Designing a nanobody against the putative toxin RelE1

Charged side chains on a protein surface are already well served by water, and a binder that covers them has to replace what it takes away. That was the problem posed by a site on the putative toxin RelE1 from Euryarchaeota, where aspartates, glutamates and arginines lie among hydrophobic side chains. The binder was a nanobody (VHH) of 126 residues. All structures and outcomes here are a model's predictions, plausible but never checked by experiment.

Target sequence: MKFNVEIHKRVLKDLKDLPPSNLKKFKELIETLKTNPIPKEKFDIKRLKGSDEVYRVRIGKFRVQYVVLWDDRIIIIRKISRREGAYKNP

Starting nanobody: EVQLLESGGGLVQAGDSLRLSCAASGRTSSIFRMGWFRQAPGKEREFVAAIRRNNGRTYYADSVKGRFTISRDNAKNTVYLQMNSLKPEDTAIYYCAAAERLTAGRVPNPGSYAYWGQGTQVTVSS

Co-folded model of the target and the binder:
Amino acid sequence: MKFNVEIHKRVLKDLKDLPPSNLKKFKELIETLKTNPIPKEKFDIKRLKGSDEVYRVRIGKFRVQYVVLWDDRIIIIRKISRREGAYKNP
Amino acid sequence: EVQLLESGGGLVQAGDSLRLSCAASGRTSSIFRMGWFRQAPGKEREFVAAIRRNNGRTYYADSVKGRFTISRDNAKNTVYLQMNSLKPEDTAIYYCAAAERLTAGRVPNPGSYAYWGQGTQVTVSS
Repeated sequence: MKFNVEIHKRVLKDLKDLPPSNLKKFKELIETLKTNPIPKEKFDIKRLKGSDEVYRVRIGKFRVQYVVLWDDRIIIIRKISRREGAYKNP
Repeated sequence: EVQLLESGGGLVQAGDSLRLSCAASGRTSSIFRMGWFRQAPGKEREFVAAIRRNNGRTYYADSVKGRFTISRDNAKNTVYLQMNSLKPEDTAIYYCAAAERLTAGRVPNPGSYAYWGQGTQVTVSS
């Protein structure tokens, strides 16, 4: 099963702040999501409560949220936040 | 913000047809999918039909396949539900719903839809 992975424009803005090693891991996540929408063996992933198809991935000090549109075979990276921003809900 | 306004409900006899309309207003460019749910008294809200904004792909509940047709007029930001061969079991309040891409999970799941209309009553007598 193959998914189209899209990055929301506000996330592209936030990617500028990622250290090189975190950016490398983020790119690895993007490639992995194309064929495995919930890659728990390679990434620290949790499903967010109150949302059926929203997941959060920890990459260093950052948390990446994505939504899986199963019926449309689309994954959208919708948010990146830092640990200091953890008090703000998604 | 998106607001949805349903119209076209009413009282009809079994075998009749009705056409529901749902006009979207506000920030309509954020809409990825629009659809219809229905809720009969004492029952859970159930999926009826949906259509994607950009490519017109349609989705139907098994109970309405072949009888109901969903369509969209993008210029008017309106979706239509043509309901043919109506049965008493189709009696319900019909709700228009809209999903944004960022939260548009599974099509038949009400939780995938961020915006809802107030509903329009459809009553089918035998």

Residues are numbered sequentially along each chain, not by an antibody scheme. In the starting design, the binder's CDR1 and CDR2 loops gathered around target D71 and D72. Its CDR3 stretched from target E6, H8, I76 and R78, past L69 and W70, to the loop carrying D52 and E53. Each candidate made one edit to the best design so far and was compared with it.

The first candidate, Y59V in CDR2, weakened predicted binding and was dropped. The binder's tyrosine had made a hydrogen bond to target D72, and with valine the model could not settle on a bound arrangement. Valine is shorter and has no hydroxyl, so the loss of that bond was a likely cause.

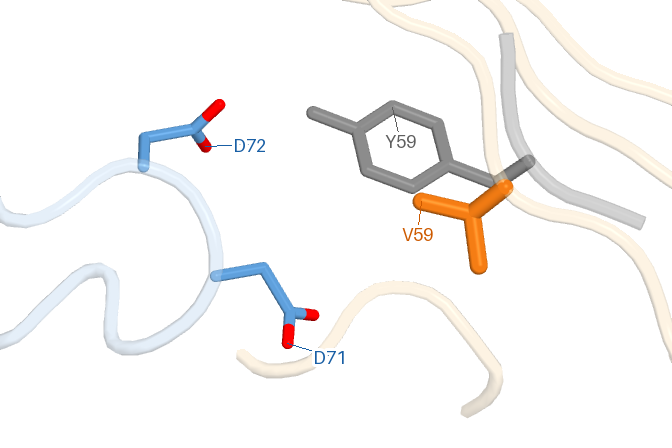
Y59V beside target D71 and D72, with the old side chain in gray, the new one in orange and the target's residues in blue. Only one of the repeated predictions is pictured each time, with dashes for its possible hydrogen bonds; the text goes by what most predictions agree on, which may be fewer bonds.

T103N, in CDR3, was predicted to strengthen binding and became the best design so far. Threonine had only grazed target R78, whereas asparagine made a hydrogen bond to it, probably because its amide reaches farther than the threonine hydroxyl. Elsewhere, binder R57 gained a salt bridge to target D72, while binder F32 lost its contact with that residue.

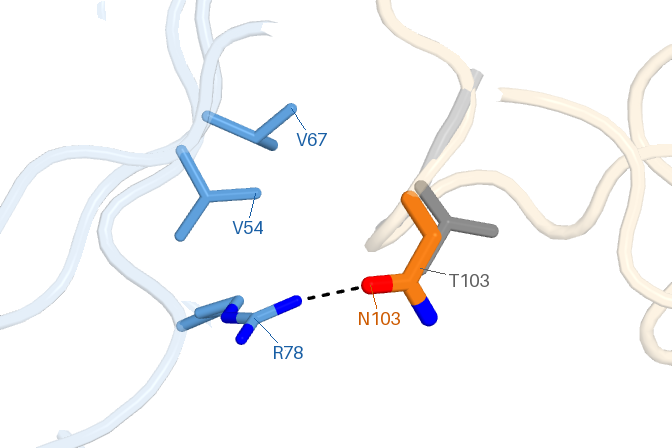
T103N with target V54, V67 and R78.

With G105D, in CDR3, the nanobody was far less likely to bind, by the model, and the glycine was retained. It had lain lightly against target D52, E53 and the stretch from V67 to D71. The aspartate version could not be placed reliably. A side chain in such close quarters may have crowded the target, and this one also brought negative charge to an acidic patch.

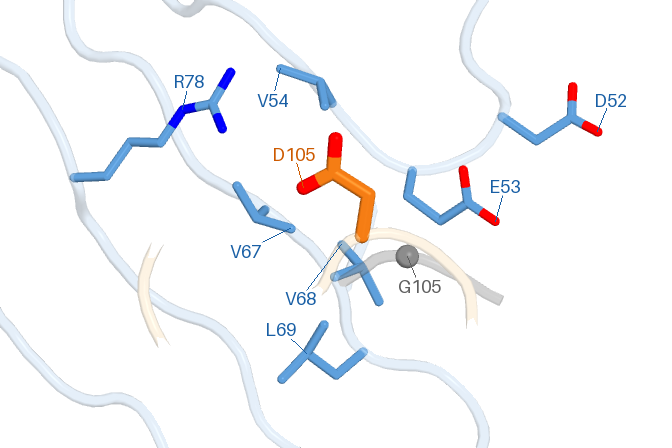
G105D among target D52, E53, V54, V67, V68, L69 and R78.

Predicted binding fell sharply with R101P, also in CDR3, so the edit was discarded. The arginine had formed a salt bridge with target E6 and rested against I76, using both its charged tip and its long stem. Proline, which gave no dependable complex, has neither the charge nor the reach for that role.

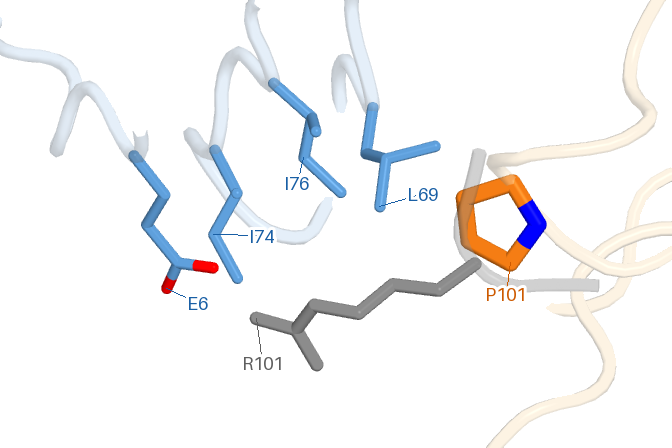
R101P near target E6, L69, I74 and I76.

S112R, toward the end of CDR3, was expected to hurt and was not kept. Serine had made only faint contact with target D52. Arginine might seem a natural partner for that aspartate, but the model found no convincing way to dock this candidate. The larger side chain may not have fitted, though the contacts did not establish a cause.

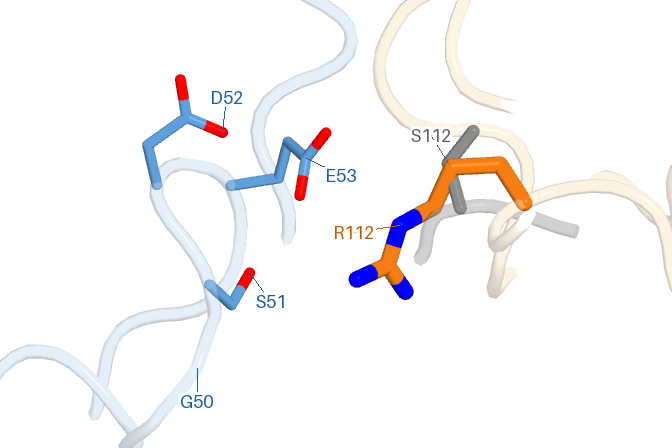
S112R next to target G50, S51, D52 and E53.

At the neighboring binder position, G111R improved predicted binding and was carried forward. Glycine had brushed target D52, and arginine brushed both G50 and D52 without forming a salt bridge. General attraction to the acidic loop may have contributed. Set beside S112R, this suggested that the exact placement of a positive charge mattered.

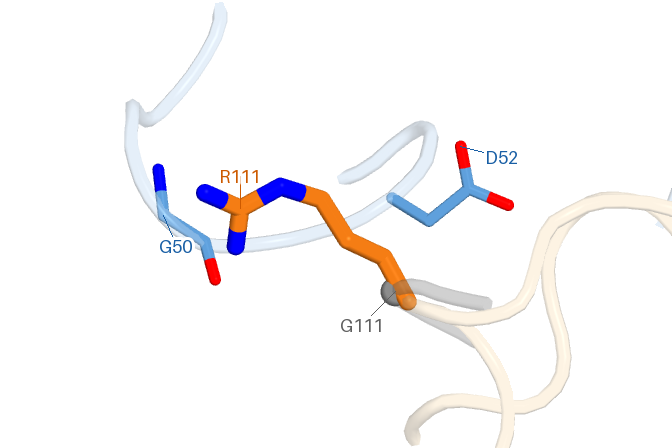
G111R next to target G50 and D52.

R33K, in CDR1, left predicted binding much weaker, and arginine stayed. Binder R33 had formed a salt bridge with target D72 in the starting design but by now was only just in contact with it. With lysine, which preserves the charge, the model was unsure where the nanobody sat. So slight a contact did not explain so large an effect, although the arginine may have supported the surrounding loops.

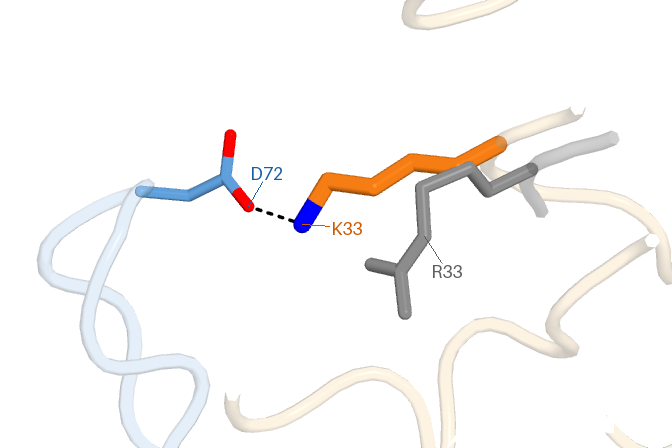
R33K with target D72.

P108S, in CDR3, made binding more likely, by the model, and joined the best design so far. Proline had skimmed target D71, while serine had no lasting contact with the target. The contacts therefore offered no explanation. One possibility was that removing the rigid proline ring let the loop settle more comfortably.

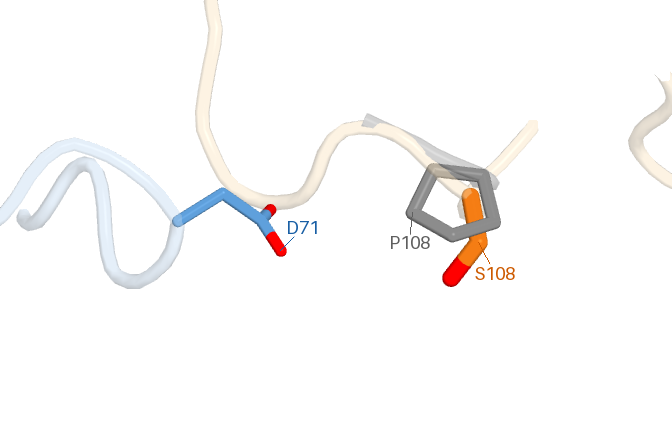
P108S near target D71.

R106V, in the middle of CDR3, was predicted to weaken binding greatly and was set aside. Arginine had made a salt bridge with target E53, lain against W70 and hydrogen-bonded to D52 through its backbone. Valine merely leaned on E53. A short hydrocarbon branch cannot compensate a carboxylate, and it apparently could not reach the tryptophan either.

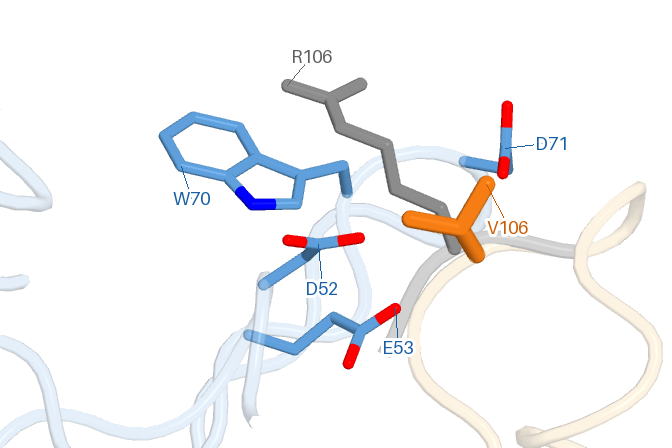
R106V with target D52, E53, W70 and D71.

The candidate carrying G105S was much less likely to bind, by the model, and went no further. Where glycine had touched lightly, serine pressed against target D52 and E53, hydrogen-bonded to D52 and made a backbone-to-backbone hydrogen bond with W70. Binder F32 and R33 also regained their contacts with target D72.

However, binder R57 lost its salt bridge to target D72, N103 its hydrogen bond to target R78, and R106 its backbone bond to target D52. Making room for the side chain seemed to have shifted the binder, so that good local contacts came at a cost across the interface.

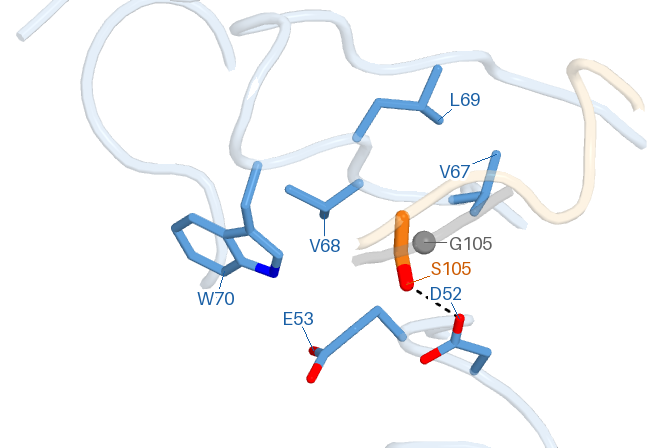
G105S among target D52, E53, V67, V68, L69 and W70.

G105A reduced predicted binding too, though less severely, and glycine again remained. Alanine sat against target D52 and E53 and made the same backbone bond with W70. Binder F32 and R33 regained their contacts with target D72, and binder S112 gained a hydrogen bond to target D52. In exchange, binder R57 lost its salt bridge, and both L102 and N103 lost their hydrogen bonds to target R78. Even a methyl group appeared to be too much here.

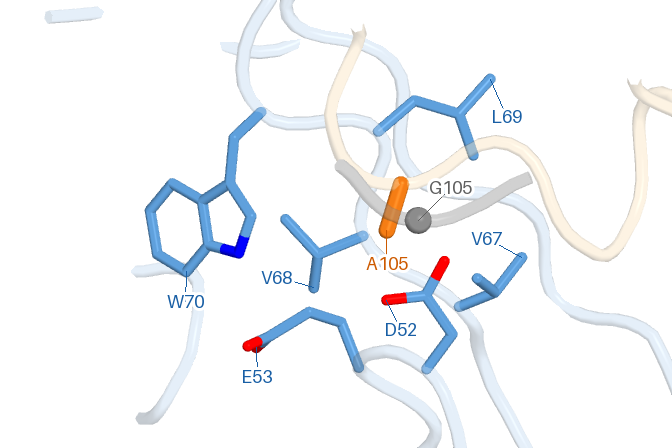
G105A among target D52, E53, V67, V68, L69 and W70.

Predicted binding was weaker with N103D, so asparagine was kept. The edit turned the hydrogen bond with target R78 into a salt bridge, which on its own would look like a gain. A carboxylate is costlier to pull out of water than an amide, however, and the target's nearby acids may have repelled it. A neutral partner seemed to suit this arginine better.

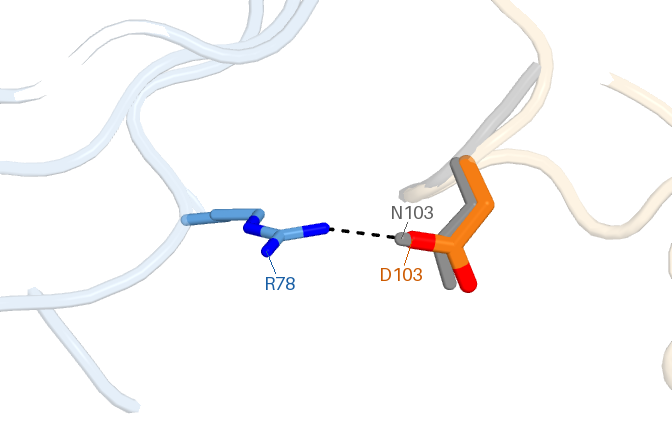
N103D with target R78.

N54D, in the binder's CDR2, was expected to help and was adopted. Neither asparagine nor aspartate made a persistent contact with the target, so the interface did not account for the gain. Any benefit was presumably indirect, perhaps through the shape of this arginine-rich loop.

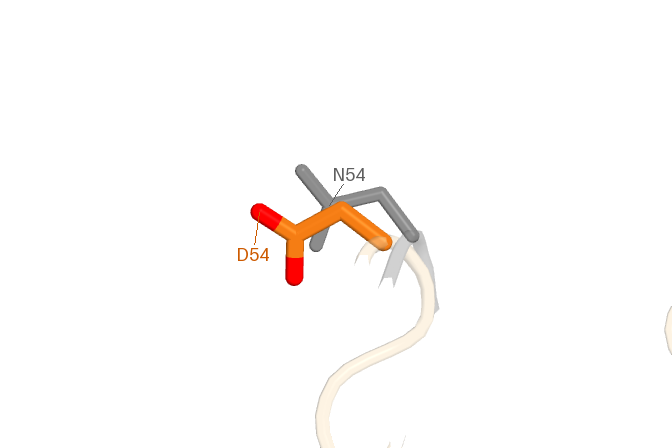
N54D, with no target residue close enough to be drawn.

By the model, A104G in CDR3 made the nanobody less likely to bind, and it was not carried forward. Alanine had nestled against target L69, whereas glycine only skirted E53, V67, V68 and L69. Binder G105 gained backbone hydrogen bonds with target V68 and W70, but N103 lost its bond to target R78, and R106 lost both its backbone bond to target D52 and its salt bridge to E53. The methyl group had probably helped hold the loop in position.

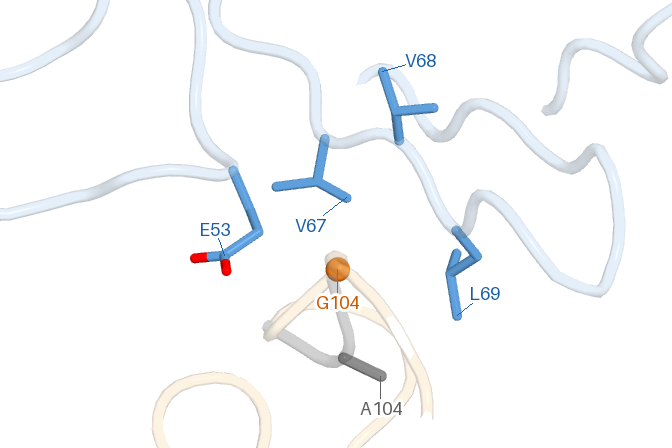
A104G with target E53, V67, V68 and L69.

R101G was expected to hurt badly and was rejected. It removed the side chain that had paired with target E6 and covered I76, and no trustworthy complex emerged. Rigid proline and flexible glycine had now fared alike, which pointed to the missing arginine as the shared cause.

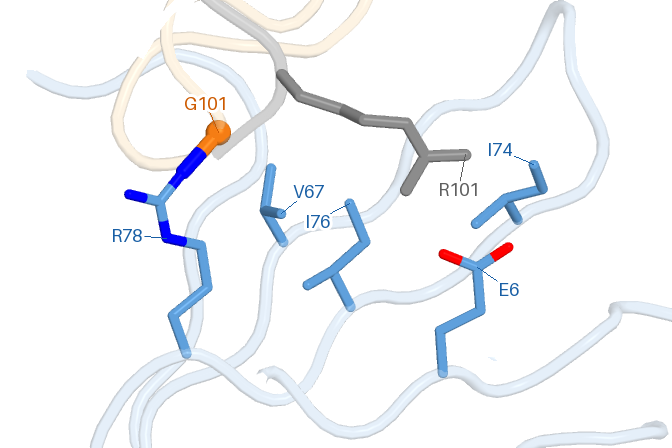
R101G near target E6, V67, I74, I76 and R78.

With Y59I, predicted binding was reduced, and tyrosine kept its place. Isoleucine preserved the contact that tyrosine by now made with target D71, but it lost the hydrogen bond to D72. Binder R33 gained a salt bridge with D72, while binder R52 no longer lay snugly against it. As with valine, a purely hydrocarbon side chain apparently could not stand in for the hydroxyl-bearing ring.

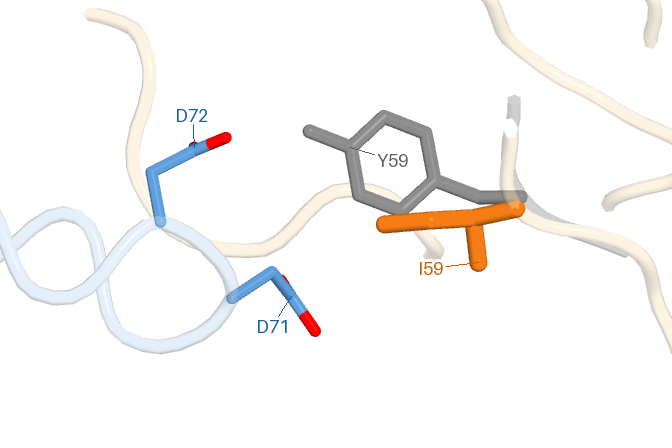
Y59I beside target D71 and D72.

R52L, in the binder's CDR2, brought a large drop in predicted binding and was not kept. Arginine had lain against target D72 and formed a salt bridge with it, whereas leucine hardly reached it. Binder R57 also lost its hydrogen bond to the backbone of target D71. The arginine probably both balanced the aspartate's charge and steadied this side of the interface.

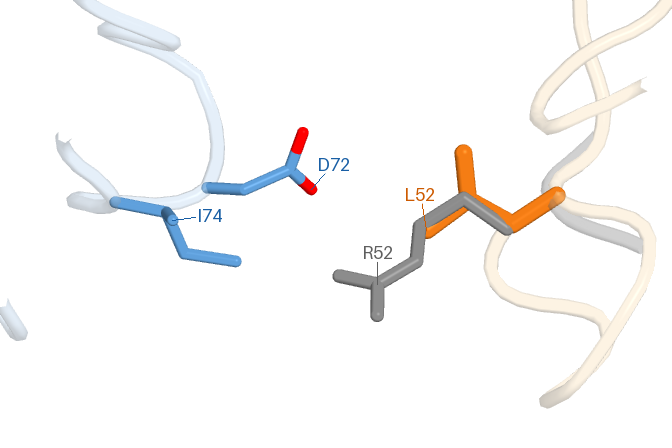
R52L with target D72 and I74.

The best design overall carried N54D/T103N/P108S/G111R. It was far more likely to bind than the starting nanobody, by the model, and its interface was predicted with confidence.

Final nanobody: EVQLLESGGGLVQAGDSLRLSCAASGRTSSIFRMGWFRQAPGKEREFVAAIRRDNGRTYYADSVKGRFTISRDNAKNTVYLQMNSLKPEDTAIYYCAAAERLNAGRVSNPRSYAYWGQGTQVTVSS

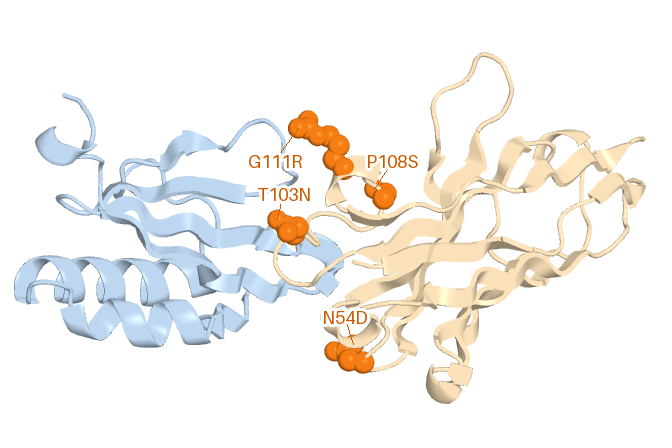
The whole final complex, with the target in pale blue, the binder in pale orange and the side chains that differ from the start as orange spheres.

The predictions favored a binder that met this target's acids with well-placed arginines: R101 at target E6, R106 at target E53 and W70, and R52 and R57 at target D72, supported by the hydroxyl of Y59. They also favored keeping binder R33 over lysine. Target R78 was best served by a neutral amide at binder position 103. The hydrophobic surface was covered by binder F32 and A104 at target L69 and by L102 at H8 and I76, while binder V107 held target D71 and N109 held D52. Of these covering residues, only A104 was tested.

At binder position 105 the predictions favored glycine over every side chain tried. Arginine at 111, serine at 108 and aspartate at 54 were also preferred, for less clear reasons. The changes to avoid were shortening the interface arginines, replacing Y59 with a hydrocarbon side chain, removing the methyl of A104, and putting arginine at 112 or aspartate at 103. A new hydrogen bond or salt bridge was no guarantee of better predicted binding, especially when established contacts were lost along the way.